Researcher: The target is an SGNH hydrolase-type esterase domain-containing protein from Pseudomonadota, possibly a single domain of it: MQNNTNPTRRRFLHYSMAIAALPLITACSDDPIGIKIAPNSTVIALGDSLTYGYGADKNQAYPAVLAQKTGWQIHNAGINGDTSSGVLTRLDSIIAQKPSLVLLGIGGNDVLQRINPNTTKHNITQIVQTLKAKNIAVVLIAEPHFSASALFGSASDNPIYQEIAKAEQVILFKKSDGGWSDILSDKKLKSDQIHANATGYAKFAENFYQFLQKHKMI

The starting design is a 66-residue minibinder: DEEKRIENQRQLKMKLNFLDFYKDLLAQLIANGSSQEDIQRMADFVERQKESIDDFKLKYFFGITR

Where does it sit?

Modeller: Two binder helices cover target loops bearing Tyr54, Asn80 and Gln193, along with hydrophobic helical residues such as Leu112, Leu151 and Phe152. The structures are modelled, so every binding effect is a prediction, not a measurement.

Researcher: Binder Glu7 rests against target Tyr52 and hydrogen-bonds to Asn80, while binder Asp20 salt-bridges to target Arg114. Is p.Glu7Leu/p.Asp20Met an upgrade or a downgrade for binding?

Modeller: A large predicted downgrade. Leu7 makes no lasting contact, and Met20 only grazes target Arg114. Removing both carboxylates probably costs polar anchors that hydrophobic side chains cannot supply.

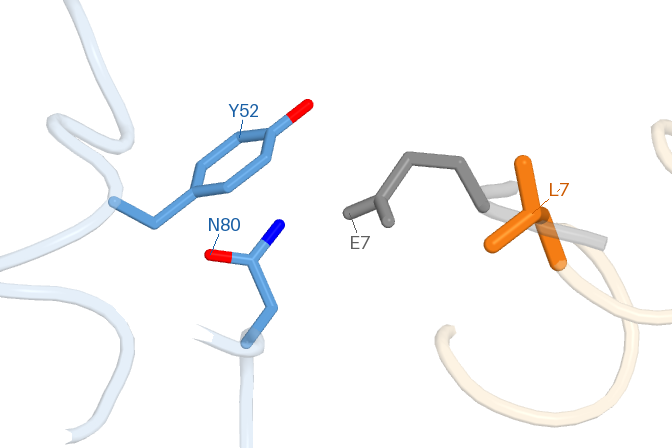
The p.Glu7Leu replacement beside target Tyr52 and Asn80, with the old side chain gray, the new orange and target residues blue. Each close-up shows one of several predicted models, with close polar atoms joined by dashes; only those that persist from model to model count as bonds in the text.

Researcher: Binder Arg10 lies against target Ile79, one turn from Glu7. Would p.Glu7Asn/p.Arg10His be a gain or a loss?

Modeller: A heavy loss is predicted. Neither new residue holds a contact, and binder Gln11 and Met14 leave target Tyr54. The shorter side chains may lack the necessary reach.

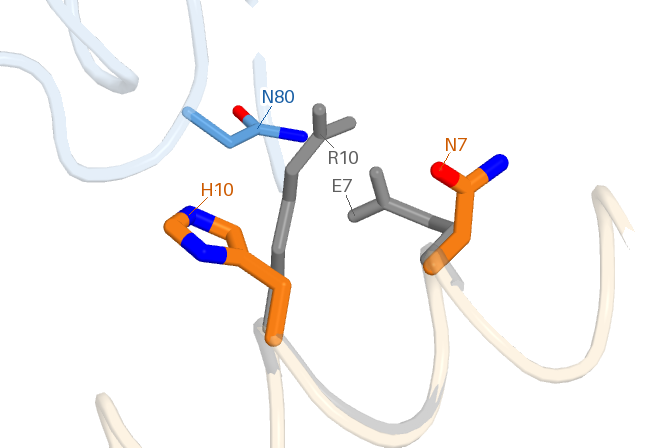
The p.Glu7Asn/p.Arg10His replacements near target Asn80, with the old binder overlaid on the new pose.

Researcher: Binder Tyr22 and Arg41 touch target Leu151 and Phe152, respectively. Suppose someone swaps in p.Tyr22Trp/p.Arg41Trp. Is that an upgrade?

Modeller: No, a computed downgrade. Both tryptophans add contacts, but binder Leu25, Leu29 and Met42 lose target Ser147, Ala148 and Phe152, respectively. The bulky rings may prop their neighbours away.

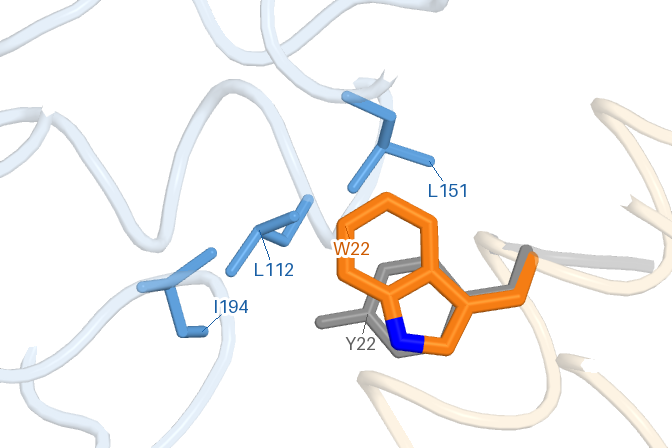
The p.Tyr22Trp replacement with target Leu112, Leu151 and Ile194.

Researcher: Binder Phe21 nestles against target Val111, Leu112 and Phe146, and binder Leu25 meets target Ser147. With Glu7 also changed, is p.Glu7Tyr/p.Phe21Ile/p.Leu25Met an upgrade or a downgrade?

Modeller: A steep predicted downgrade. No reliable binding pose emerges, so new contacts cannot be read. Losing the Glu7 hydrogen bond and the Phe21 ring could both contribute.

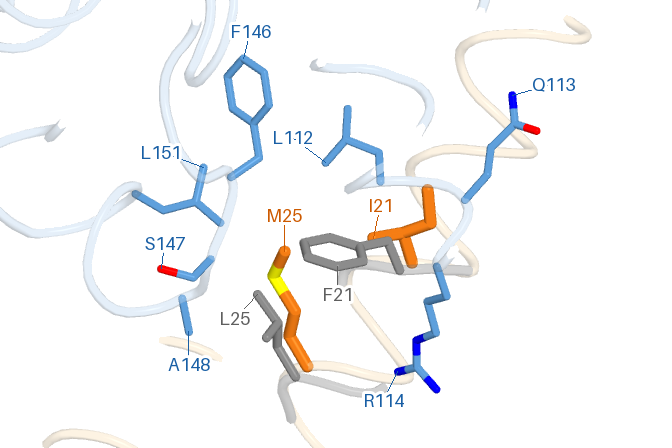
The p.Phe21Ile/p.Leu25Met replacements near target Leu112, Phe146 and Ser147.

Researcher: Binder Leu29 touches target Ala148, and binder Tyr22 target Leu151. Would p.Tyr22Glu/p.Leu29Lys be a gain or a loss?

Modeller: A large modelled loss, with the binder's placement uncertain. These charges may be poorly accommodated against nonpolar partners.

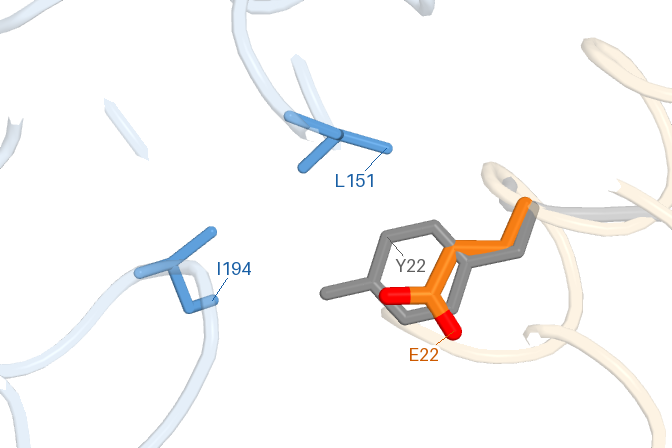
The p.Tyr22Glu replacement, overlaid on the baseline pose, near target Leu151 and Ile194.

Researcher: On the binder's second helix, Met42 contacts target Leu151 and Phe152, and Phe45 contacts target Phe152 and Gln193. Would p.Glu7Tyr/p.Met42Trp/p.Phe45Arg be an upgrade?

Modeller: No, a major predicted downgrade, without a dependable pose. Added bulk and charge may disrupt hydrophobic packing, though Glu7 is lost too.

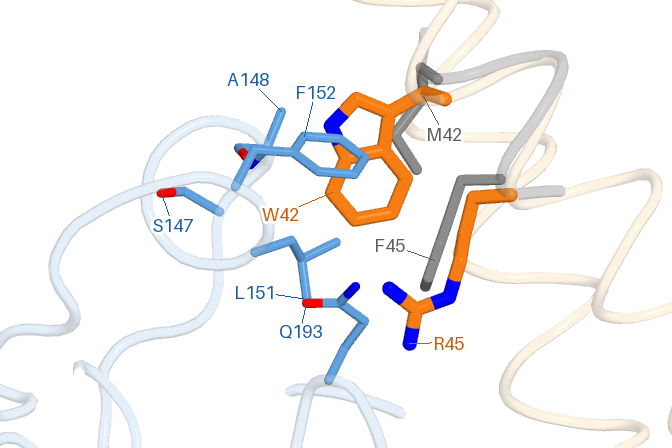
The p.Met42Trp/p.Phe45Arg replacements, overlaid on the baseline pose, near target Leu151, Phe152 and Gln193.

Researcher: Binder Arg48 and Phe56 have no stable target contact, while Tyr22 leans on target Leu151. Is p.Tyr22Arg/p.Arg48Glu/p.Phe56Leu an upgrade or a downgrade?

Modeller: A large predicted upgrade, and all three enter the baseline. Arg22 and Glu48 both hydrogen-bond to target Gln193, whose amide can donate and accept, while Leu56 makes no steady contact. Binder Arg41 gains a bond to the backbone of target Phe152, though the Asp20 salt bridge disappears. The new bonds plausibly help, but no replacement is isolated.

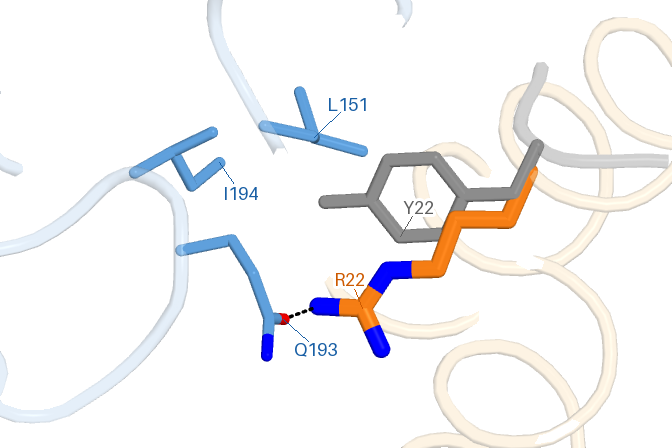
The p.Tyr22Arg replacement with target Leu151, Gln193 and Ile194.

Researcher: Binder Phe45 now covers target Leu151, Phe152 and Gln193, and binder Arg10 still meets target Ile79. Would p.Arg10Glu/p.Phe45Pro be a gain or a loss?

Modeller: A computed loss. Glu10 keeps Ile79, but binder Glu7 loses both partners, and Pro45 retains only Gln193. Proline removes the aromatic surface and may distort the helix.

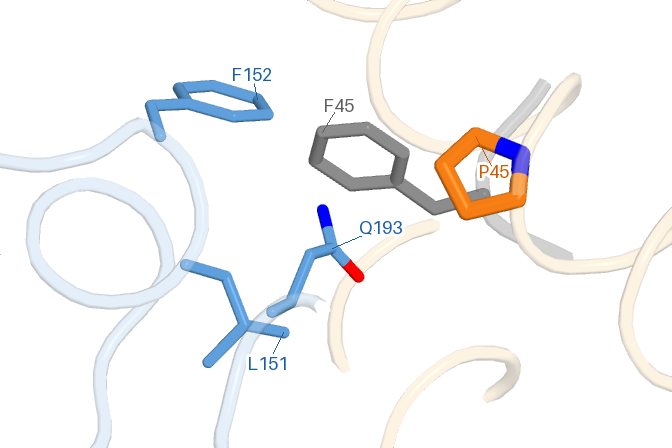
The p.Phe45Pro replacement beside target Leu151, Phe152 and Gln193.

Researcher: Binder Asn17 and Leu25 touch target Gln113 and Ser147, respectively. Suppose someone swaps in p.Asn17Leu/p.Leu25Trp. An upgrade?

Modeller: No, a severe predicted downgrade, with no trustworthy pose to explain it. Tryptophan may be too large here, or leucine may suit the polar Gln113 poorly.

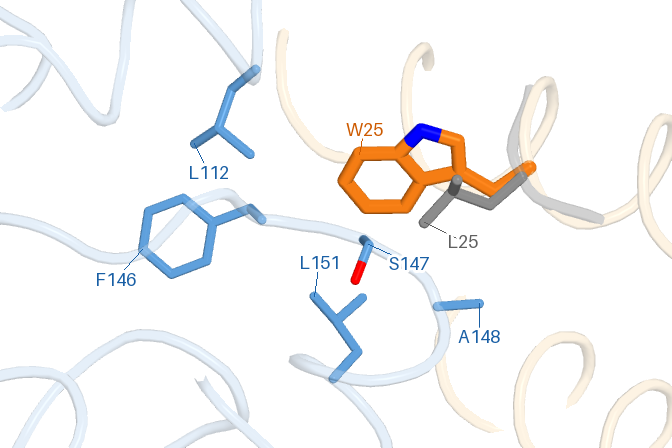
The p.Leu25Trp replacement, overlaid on the baseline pose, near target Phe146, Ser147 and Ala148.

Researcher: Is p.Arg10Gln/p.Leu25Gln, at the contacts with target Ile79 and Ser147, an upgrade or a downgrade?

Modeller: A large modelled downgrade. Gln25 hydrogen-bonds to the backbone of target Phe146, but Gln10 only brushes target Ile79 and Asn80. Binder Glu7 and Lys15 lose their hydrogen bonds, which may outweigh the added contacts.

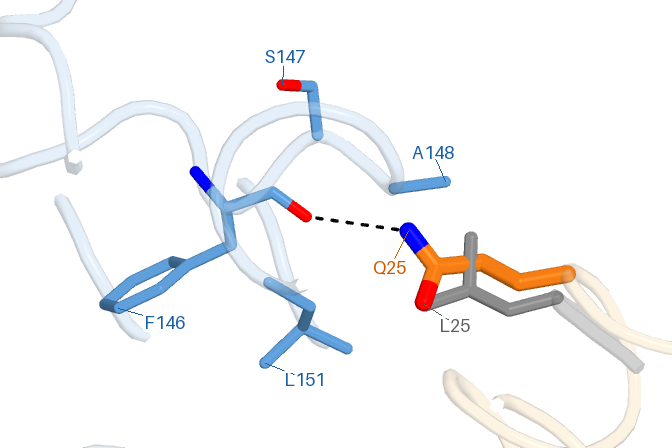
The p.Leu25Gln replacement with target Phe146, Ser147, Ala148 and Leu151.

Researcher: Binder Met42 sits against target Ala148, Leu151 and Phe152. Changing it along with Leu25, would p.Leu25Trp/p.Met42Phe be a gain or a loss?

Modeller: A big loss is expected. Trp25 spreads over target Phe146 through Ala148 and Leu151, but Phe42 loses Ala148, and binder Asp38 and Arg41 give up interactions with target Phe152. The two rings may crowd the second helix.

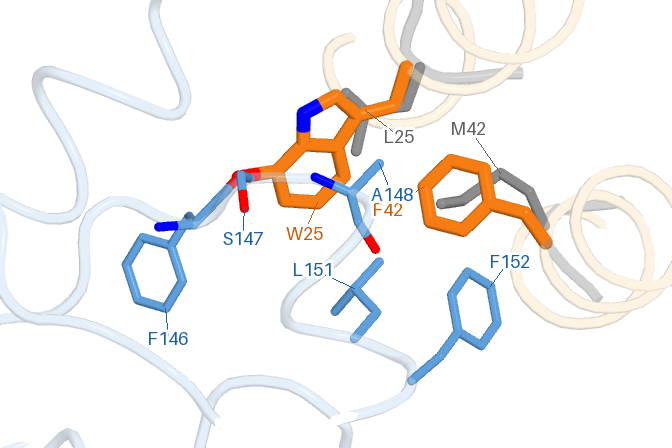
The p.Leu25Trp/p.Met42Phe replacements near target Phe146, Leu151 and Phe152.

Researcher: Binder Phe18 contacts target Leu112, Leu151 and Ile194, while binder Asp20 now just skims target Arg114. Would p.Phe18Leu/p.Asp20Ser be an upgrade?

Modeller: No, a predicted downgrade. Leu18 keeps Leu112 and Ile194 but misses Leu151, and Ser20 has no steady partner. Losing the negative charge near Arg114 may matter, but the two effects cannot be separated.

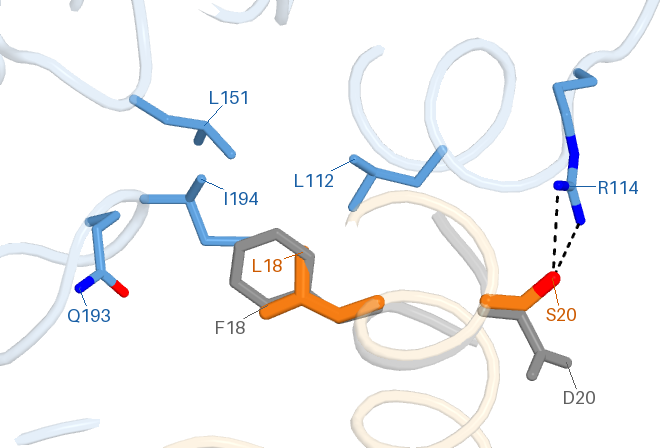
The p.Phe18Leu/p.Asp20Ser replacements with target Leu112, Arg114, Leu151 and Ile194.

Researcher: Returning to the residues against target Ser147 and around Phe152, is p.Leu25Met/p.Phe45Trp an upgrade or a downgrade?

Modeller: Neither; the prediction is a sideways move, so the baseline stays. Met25 adds target Ala148 and Trp45 keeps the same partners, but binder Arg41 and Glu48 lose their hydrogen bonds. Extra packing may roughly offset that loss.

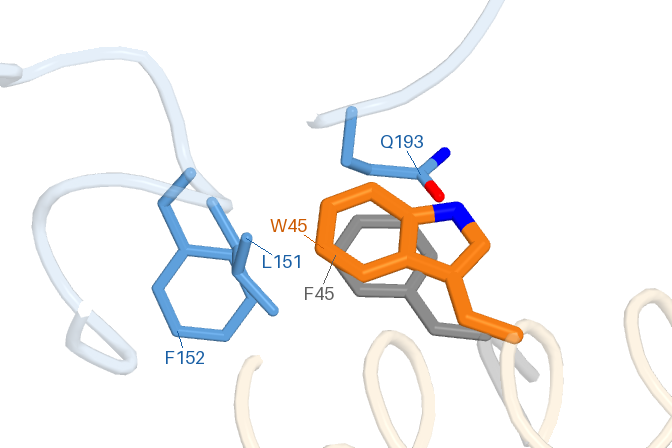
The p.Phe45Trp replacement beside target Leu151, Phe152 and Gln193.

Researcher: Binder Asn8 and Asp54 make no persistent target contact. Would p.Asn8Phe/p.Asp54Ile be a gain or a loss?

Modeller: A predicted gain, and both join the baseline. Neither new residue engages the target, so contacts do not explain it. Asparagine and aspartate are weak helix formers, so steadier helices are one possibility.

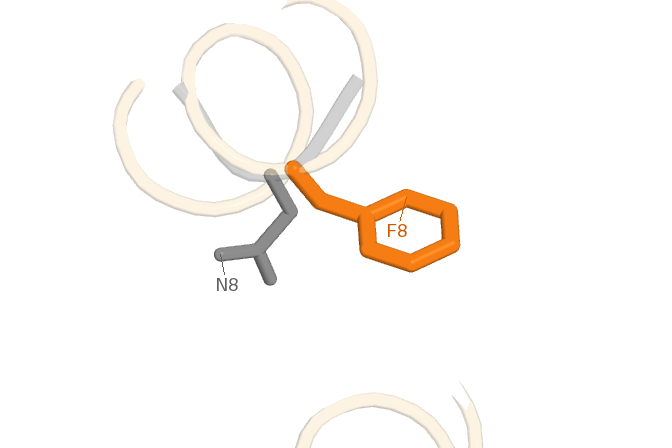
The p.Asn8Phe replacement, with no target residue near enough to draw.

Researcher: In this baseline, binder Phe18 touches target Leu112 and Ile194, and binder Arg22 bonds to target Gln193. Suppose someone swaps in p.Phe18Thr/p.Arg22Tyr. Is that an upgrade?

Modeller: Yes, a computed upgrade, and both carry forward. Thr18 hardly reaches the old partners, while the restored Tyr22 lies against target Leu151 and Gln193 and hydrogen-bonds to the latter. Tyrosine offers a ring and a hydroxyl together, and a smaller neighbour at 18 may let it use both.

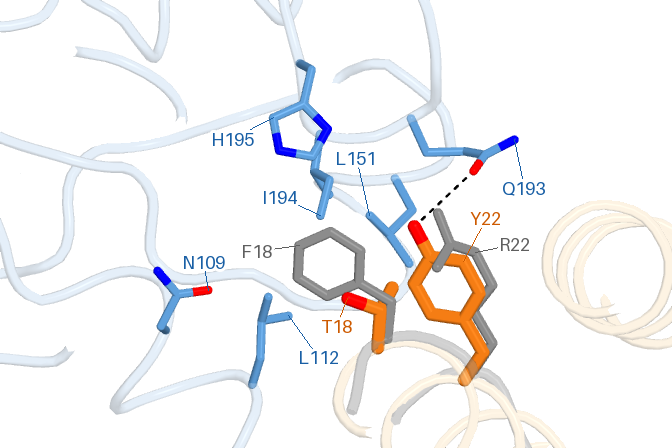
The p.Phe18Thr/p.Arg22Tyr replacements with target Leu112, Leu151, Gln193 and Ile194.

Researcher: On the binder, Leu29 meets target Ala148, Phe45 covers the target's Leu151 and Phe152 patch, and Glu48 bonds to target Gln193. Is p.Leu29Trp/p.Phe45Ser/p.Glu48Gln an upgrade or a downgrade?

Modeller: A modelled downgrade. Trp29 adds Phe152 and Ser45 hydrogen-bonds to Gln193, but Gln48 disengages. The additions probably cannot repay the lost aromatic packing and glutamate bond.

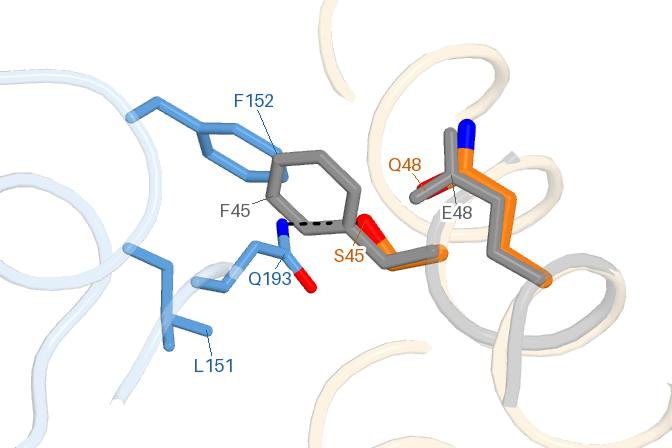
The p.Phe45Ser/p.Glu48Gln replacements beside target Leu151, Phe152 and Gln193.

Researcher: On the first binder helix, Arg10 touches target Ile79, Lys15 bonds to target Tyr54, and Phe21 contacts target Val111, Leu112, Arg114 and Phe146. Would p.Arg10Met/p.Lys15Val/p.Phe21Leu be a gain or a loss?

Modeller: A large predicted loss. All three make only glancing contacts, and binder Glu7 detaches. Valine's side chain cannot hydrogen-bond, and leucine probably fills the hydrophobic patch less fully.

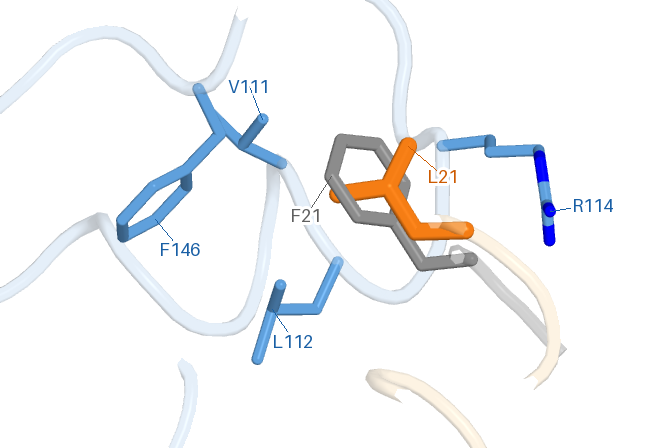
The p.Phe21Leu replacement with target Val111, Leu112, Arg114 and Phe146.

Researcher: Which design ranks highest overall?

Modeller: The one carrying p.Asn8Phe/p.Phe18Thr/p.Arg48Glu/p.Asp54Ile/p.Phe56Leu, which has a confidently modelled interface and is predicted to bind far better than the start: DEEKRIEFQRQLKMKLNTLDFYKDLLAQLIANGSSQEDIQRMADFVEEQKESIIDLKLKYFFGITR

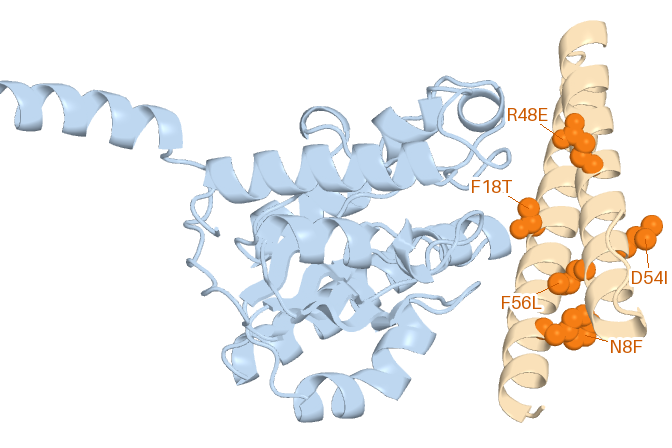
The whole final complex, target pale blue and binder pale orange, with side chains that differ from the start as orange spheres.

Researcher: What does this target want from a binder?

Modeller: Along the first helix, the predictions favor long polar side chains, Glu7, Arg10, Gln11 and Lys15, with Met14 among them, facing target Tyr52, Tyr54, Ile79 and Asn80. They favor an aromatic Phe21 against target Val111, Leu112 and Phe146, and a flexible Met42 plus an aromatic residue at binder position 45 against target Leu151 and Phe152. Binder Tyr22 and Glu48 supply hydrogen bonds to target Gln193, and binder Arg41 to the Phe152 backbone. Position 18 can be small alongside Tyr22.

Because the replacements come in groups, each preference is an inference. The predictions argue against stripping the first helix's polar anchors, removing the rings at 21 or 45, and crowding tryptophan into 22, 25, 29, 41 or 42, even where it adds contacts.